Target, a bacterial DUF559 domain-containing protein: MTDRIFNKNKTKEKRRSLRQKETEAEKITWNRLRGRKFMELKFRRQYSIGEYIVDFYCPELNLVVEIDGLIHFRKENREYDKVRTEFINSLGIKVVRFRNKEVLEDIDTVLAKLKDYISDKR

Starting design, a 90-residue minibinder: QRLSIAELKRRLRRFVRRLRNAELRRRFRSLLRKMRSRQDLIQLLFAKRFITRRARSVERRERKFARLVRGAEKNAARAAAGDDDDDDDQ

Folding the sequences together gives this model.
Amino acid sequence: MTDRIFNKNKTKEKRRSLRQKETEAEKITWNRLRGRKFMELKFRRQYSIGEYIVDFYCPELNLVVEIDGLIHFRKENREYDKVRTEFINSLGIKVVRFRNKEVLEDIDTVLAKLKDYISDKR
Amino acid sequence: QRLSIAELKRRLRRFVRRLRNAELRRRFRSLLRKMRSRQDLIQLLFAKRFITRRARSVERRERKFARLVRGAEKNAARAAAGDDDDDDDQ
């Protein structure tokens, strides 16, 4: 009894901590993308593509940028992510993903990688 | 042979008539009246086709269409208001 209750609370706290870090990473990224601050490109946040919501979308480039946490590696999340990616790609929209950790540790490197990706695709 | 906005809406309206949920039909029709972006209409049409091919039941299909409409409504409202970003140009 006690061990199950303790483990349940510990798992709940870990999930809350991960969600907080994901929100922080998204805020850091948005602060750098908004207002055409990145390559003078217009990004939209929490944009709907079909039934899915994406972190950031650039209409000019048909490009989605997502900040992914570790929770995406669960089995159920893998199938959901596969179907979601298939749909987005079927519209000719490209998806670039970065880890929460990458953003939290060095957003400038993330933006440099994004800039390189955009430049190589053009 | 690029489809016009009117043709895209016509195809979507034909589909809307088949939806079982009356409120969903009403919201979908209202959304289509307001949409002005050809690209958005194309995405909506492709999303409809994608859901139709993959959903295993009418109930699940209708729920996914409800999510589709809600997302499109939010996109349209943000674009119409001109504040789809926290754009401050500061």

The site has a hydrophobic helical face (Val83, Phe87, Leu91), a stretch of strand and loop from Arg45 to Glu51, and a basic patch around Arg34 and Lys42. Binder helix 3 covers the first, helix 4 follows the second, and an acidic tail reaches the third. Structures and binding effects here are model predictions, so experiments might show otherwise.

Mutations are always in the binder, and each variant is compared with the parent sequence, the best design so far.

## Variant 1: Gly71Thr, Asp85Tyr

The predicted effect of Gly71Thr with Asp85Tyr on binding is a large reduction. In the parent, Gly71 grazes target Ser48, while Asp85 rests on target Trp30 and forms a salt bridge with Lys42. The variant cannot be placed reliably; added bulk or lost charge could be responsible.

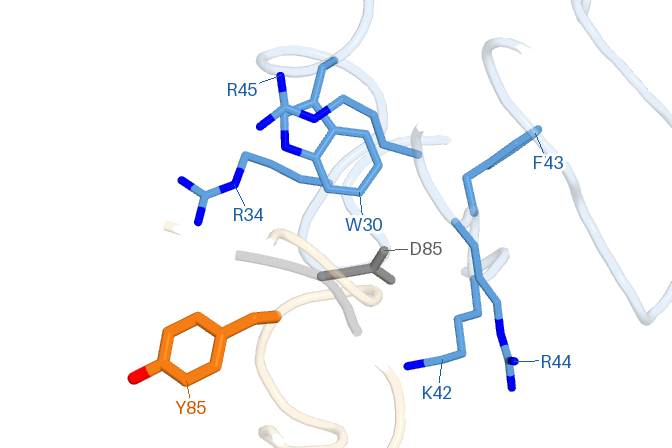
Asp85Tyr near target Trp30 and Lys42, with the old side chain gray, the new one orange and target residues blue. These views use one predicted model apiece and draw its polar contacts as dashes; the text counts only contacts that most of the models share.

## Variant 2: Gln39Asn, Lys64Ser

The Gln39Asn, Lys64Ser variant is predicted to bind about as tightly as the parent. The shorter Asn39 loses hydrogen bonds to target Tyr57 and Asn62, and Ser64 replaces a salt bridge to target Glu51 with a hydrogen bond. The binder shifts position, perhaps compensating. The parent stays.

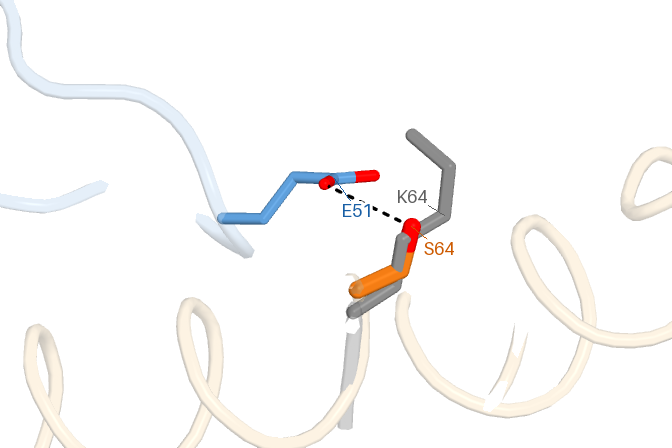
Lys64Ser beside target Glu51.

## Variant 3: Asn75Glu, Asp88Val

With Asn75Glu and Asp88Val, the modelled interface binds far worse, and no dependable arrangement emerges. Asn75 normally lies against target Tyr47 and Ser48, hydrogen-bonding to the Ser48 backbone, whereas Asp88 has no stable partner. Suspicion falls on the longer, charged glutamate.

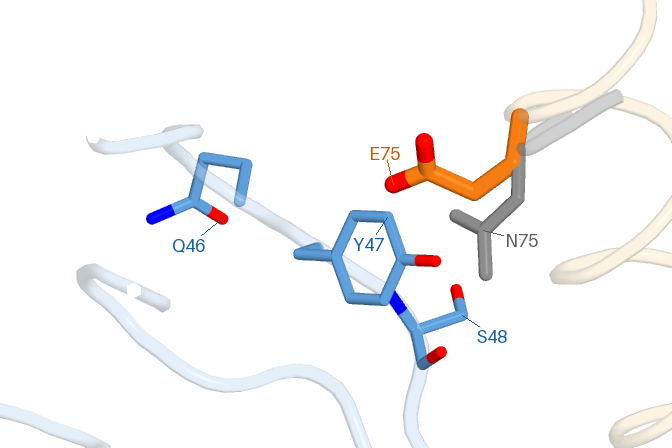
Asn75Glu, overlaid on the parent's pose, near target Tyr47 and Ser48.

## Variant 4: Leu68Glu, Gly71Leu

For Leu68Glu with Gly71Leu, the computed result is a heavy loss in binding, with no settled pose. The parent's Leu68 sits against target Gly50. Glutamate here could repel target Glu51, and leucine at 71 could crowd the target's chain.

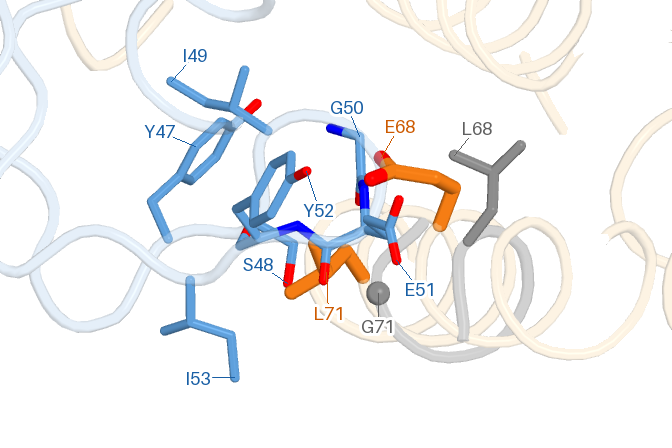
Leu68Glu and Gly71Leu, overlaid on the parent's pose, along target Ser48 to Glu51.

## Variant 5: Ala47Ile, Asn75Gln

The predicted effect of Ala47Ile with Asn75Gln is a large reduction in binding, leaving the pose uncertain. Isoleucine may not fit where Ala47 meets target Phe87. Glutamine keeps the amide of Asn75, but its extra carbon may misalign the bond to target Ser48.

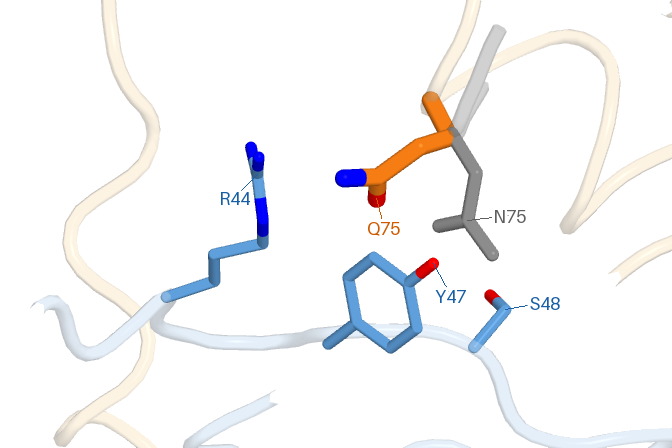
Asn75Gln, overlaid on the parent's pose, near target Tyr47 and Ser48.

## Variant 6: Phe50Tyr, Lys74Arg

The Phe50Tyr, Lys74Arg variant is predicted to bind more tightly, and it becomes the parent. The ring at 50 keeps target Phe87 and exchanges Val83 for Ser90, a polar neighbour suited to tyrosine. Lys74 has no lasting contact, but Arg74, with more hydrogen-bond donors, engages target Ser48 and the Gln46 backbone. These gains apparently outweigh the lost packing of binder Gln43 on target Leu91 and binder Arg54 on target Val83.

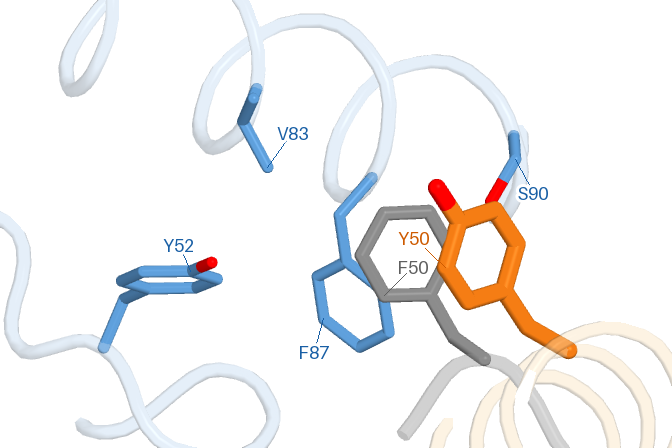
Phe50Tyr among target Val83, Phe87 and Ser90.

## Variant 7: Tyr50Phe, Arg74Gln

With Tyr50Phe and Arg74Gln, the modelled interface binds worse. Phe50 returns from target Ser90 to Val83, and Gln74 only brushes target Ser48, losing both of arginine's hydrogen bonds. Binder Arg78 also releases the target's Arg45 backbone. Because both positions change again, their contributions remain entangled.

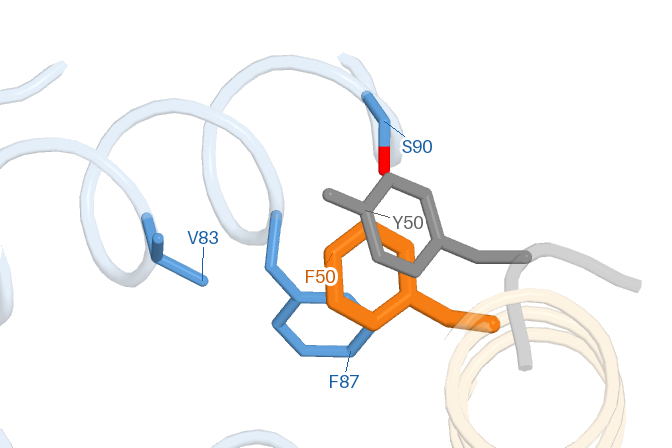
Tyr50Phe among target Val83, Phe87 and Ser90.

## Variant 8: Arg78Pro, Asp84Glu

For Arg78Pro with Asp84Glu, the computed result is a severe loss in binding, and no reliable complex forms. In the parent, Asp84 touches target Lys42, and Arg78 bonds to the backbone of target Arg45 despite their like charges. Proline cannot make that bond and tends to break helices, making it the likelier cause.

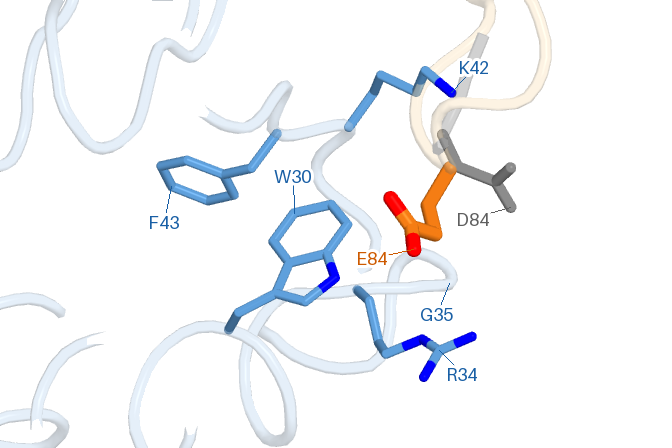
Asp84Glu, overlaid on the parent's pose, near target Arg34 and Lys42.

## Variant 9: Gly71Tyr, Ala79Ser

The predicted effect of Gly71Tyr with Ala79Ser is a large reduction in binding, again without a trustworthy pose. The parent's Gly71 skims target Ser48 and Gly50, and Ala79 skims target Arg44. Threonine, leucine and tyrosine at 71 all accompany this outcome, suggesting too little room for them.

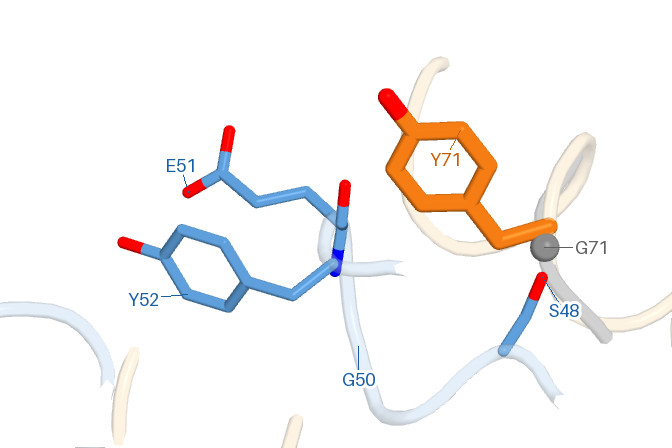
Gly71Tyr, overlaid on the parent's pose, near target Ser48 and Gly50.

## Variant 10: Phe46Gly, Leu68Val

The Phe46Gly, Leu68Val variant is expected to bind more tightly, and both mutations carry forward. Val68 keeps leucine's contact with target Gly50 and adds Glu51, while Gly46 gives up most of the packing on target Leu91. Smaller residues may let the helices settle closer, although the contacts do not establish this.

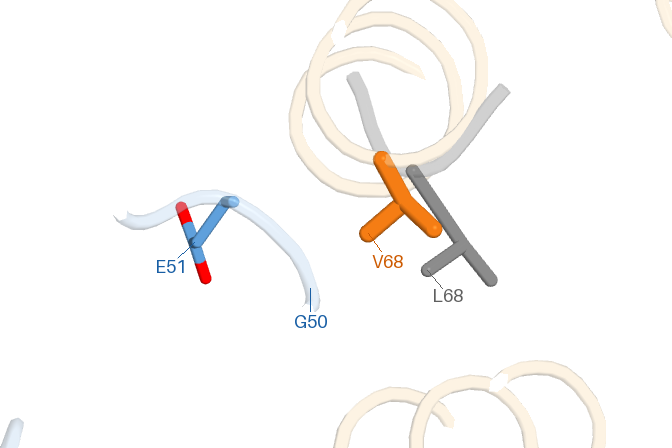
Leu68Val beside target Gly50 and Glu51.

## Variant 11: Gln43Val, Ala47Ser

With Gln43Val and Ala47Ser, the modelled interface binds about the same, so the parent stays. Gln43 by now hydrogen-bonds to target Tyr57 and touches Ile93; valine meets target Ile49 instead. Ser47 keeps target Phe87 and adds a bond to the Gly50 backbone. Binder Asp40 gains a salt bridge to target Arg44, while binder Gln39 and Arg78 lose bonds to the target's backbone. The exchanges seem to cancel.

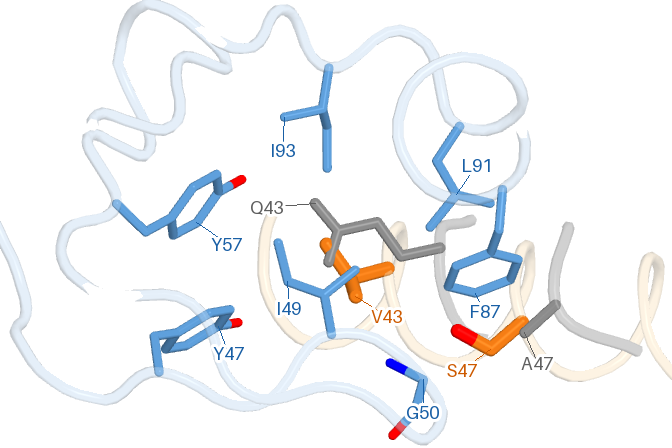
Gln43Val and Ala47Ser among target Ile49, Gly50, Tyr57 and Phe87.

## Variant 12: Gln43Ala, Asp86Asn

For Gln43Ala with Asp86Asn, the computed result is a large loss in binding. Ala43 cannot bond to target Tyr57 and makes only glancing contacts. Asn86 loses the backbone-mediated bond to target Arg34 and merely grazes Arg45. The binder shifts, and its Gln39 loses target Tyr57, Pro59 and Asn62. A new salt bridge from binder Asp88 to target Arg45 is evidently not enough.

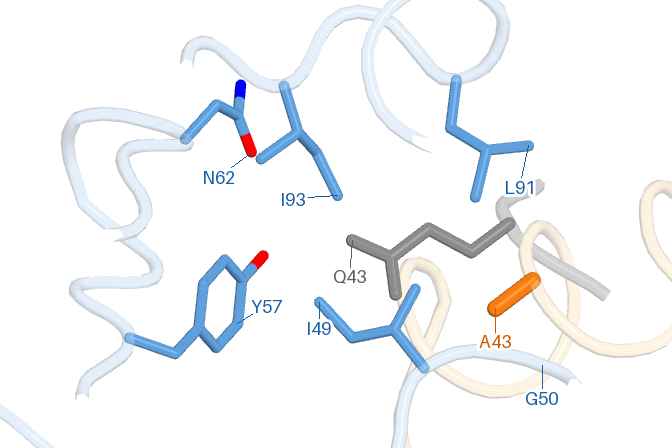
Gln43Ala near target Ile49, Tyr57 and Leu91.

## Variant 13: Gln39Ser, Tyr50Ile

The predicted effect of Gln39Ser with Tyr50Ile is a reduction in binding. Serine seems too short for glutamine's bonds to target Tyr57, Asn62 and the Pro59 backbone. Ile50 keeps target Phe87 but trades Ser90 for Leu91. Since variant 2 tolerates losing Gln39, the missing tyrosine may matter, though the parents differ.

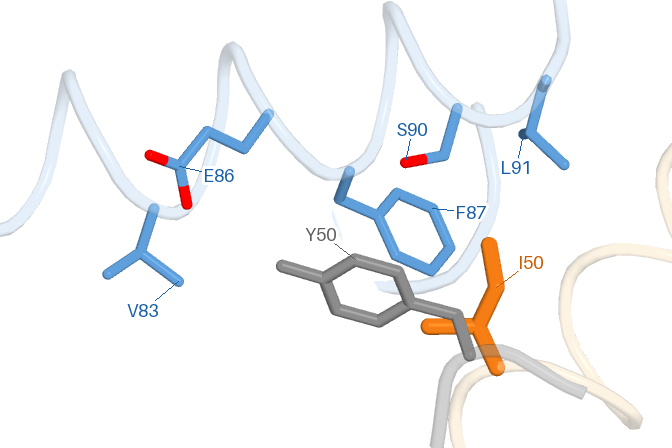
Tyr50Ile among target Phe87, Ser90 and Leu91.

## Variant 14: Gln43Tyr, Asp88Leu

The Gln43Tyr, Asp88Leu variant is predicted to bind less tightly. Tyr43 retains target Tyr57 and Ile93 and adds Asn62 and Leu91, but binder Gln39 loses its hydrogen bonds. The ring appears to take over its neighbour's partners, so a better-connected residue need not improve the whole interface. Position 88 has no stable contact either way.

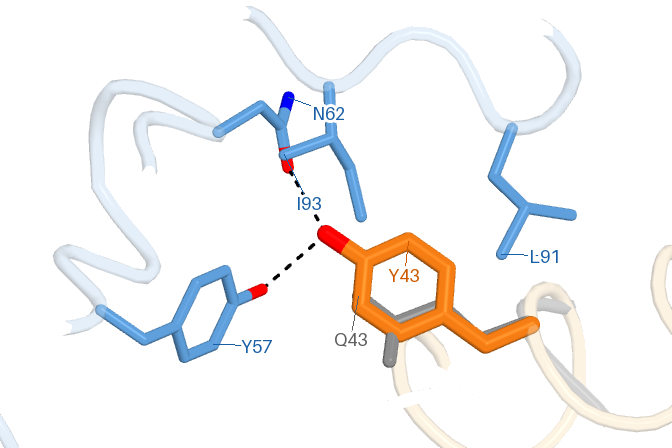
Gln43Tyr, with the parent overlaid on the new pose, near target Tyr57, Asn62, Leu91 and Ile93.

## Variant 15: Asn75Asp, Asp84Val

With Asn75Asp and Asp84Val, the modelled interface binds far worse and has no clear geometry. Aspartate matches asparagine's size but lacks its hydrogen-bond donor, which may be needed at target Ser48. Valine also removes the salt bridge that Asp84 makes with target Arg44 in this parent.

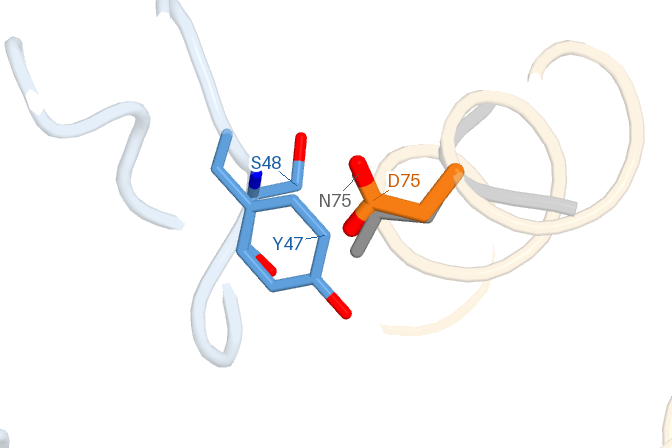
Asn75Asp, overlaid on the parent's pose, beside target Tyr47 and Ser48.

## Variant 16: Arg74Lys, Asp86Glu

For Arg74Lys with Asp86Glu, the computed result is a loss in binding, although both charges are preserved. Lys74 drops target Gln46 and Ser48, and Glu86 drops target Arg34. Binder Gln39 and Arg78 also lose bonds to the target's backbone. Side-chain geometry seems to matter beyond charge.

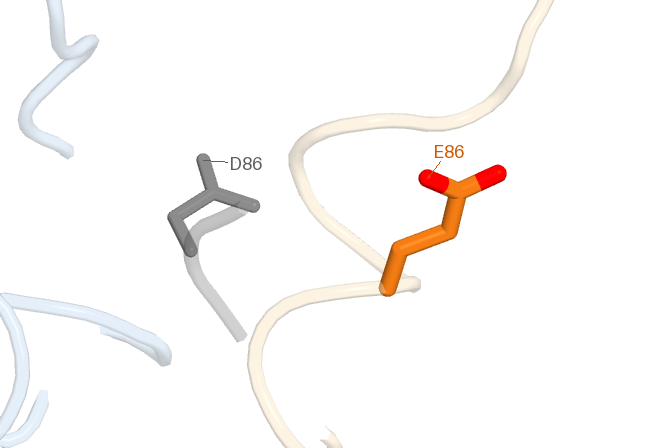
Asp86Glu, with the parent overlaid on the new pose and no target residue close enough to draw.

## Variant 17: Phe65Ile, Asp83Leu

The predicted effect of Phe65Ile with Asp83Leu is an improvement in binding, making this the parent. Position 65 has no stable contact before or after, and Leu83, replacing an unengaged aspartate, only brushes target Arg45. Binder Arg78 even loses its bond to the target's Gln46 backbone. The contacts do not explain the gain.

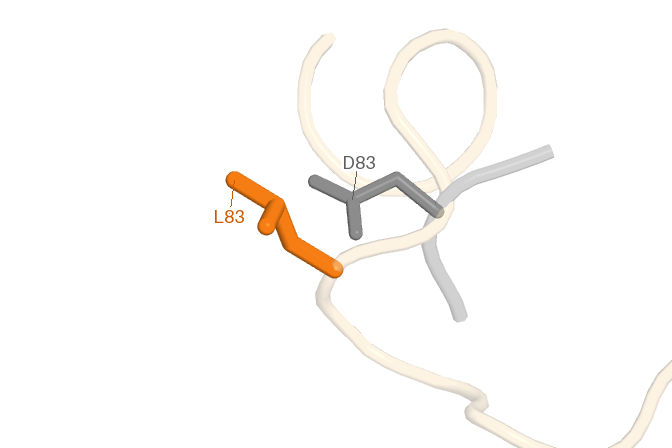
Asp83Leu, with no target residue close enough to draw.

## Variant 18: Glu62Asp, Ala79Ser

The Glu62Asp, Ala79Ser variant is expected to bind about as tightly as the parent, which is retained. Neither position holds the target before or after. Tolerance of Ser79 here points toward Gly71Tyr as the problem in variant 9.

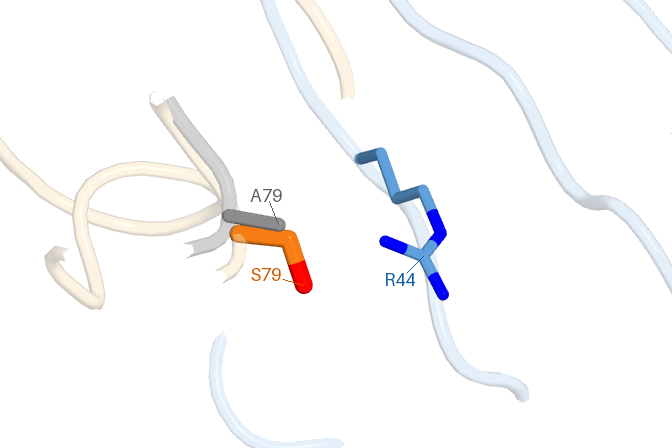
Ala79Ser near target Arg44.

## The final design

Variant 17 is the best overall, carrying Phe46Gly, Phe50Tyr, Phe65Ile, Leu68Val, Lys74Arg and Asp83Leu. Its interface is modelled with confidence, and it is predicted to bind far better than the start.

Final sequence: QRLSIAELKRRLRRFVRRLRNAELRRRFRSLLRKMRSRQDLIQLLGAKRYITRRARSVERRERKIARVVRGAERNAARAAAGLDDDDDDQ

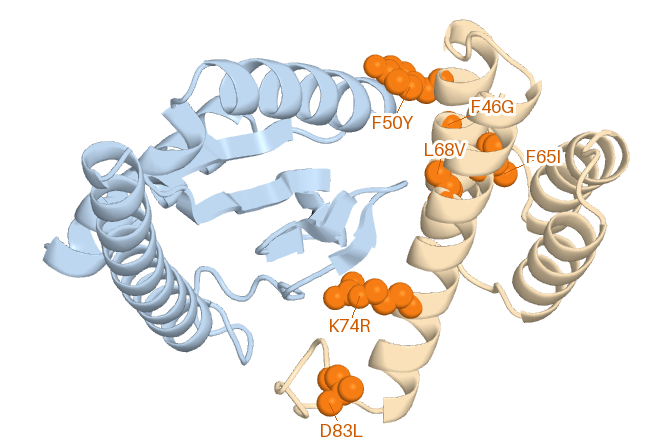
The final complex, with the target pale blue, the binder pale orange and side chains that differ from the start as orange spheres.

## What the target wants

Every variant changes two positions, so individual preferences are inferences. On helix 4, the predictions favor hydrogen-bond donors along the target's Arg45 to Ser48 stretch: Arg74, Asn75 and Arg78. They also favor glycine at 71 and compact, hydrophobic valine at 68, with Lys64 and Arg67 pairing with target Glu51.

On helix 3, they favor small Ala47 and aromatic Tyr50 against target Phe87, and glutamines at 39 and 43 reaching target Tyr57. Position 46 needs no large side chain. In the tail, Asp84 and Asp85 complement target Arg44 and Lys42.

The changes to avoid, as the predictions have it, are bulk at 71, even close relatives of asparagine at 75, lysine or glutamine at 74, proline at 78, glutamate at 68, alanine or tyrosine at 43, and loss of the aspartates at 84 to 86.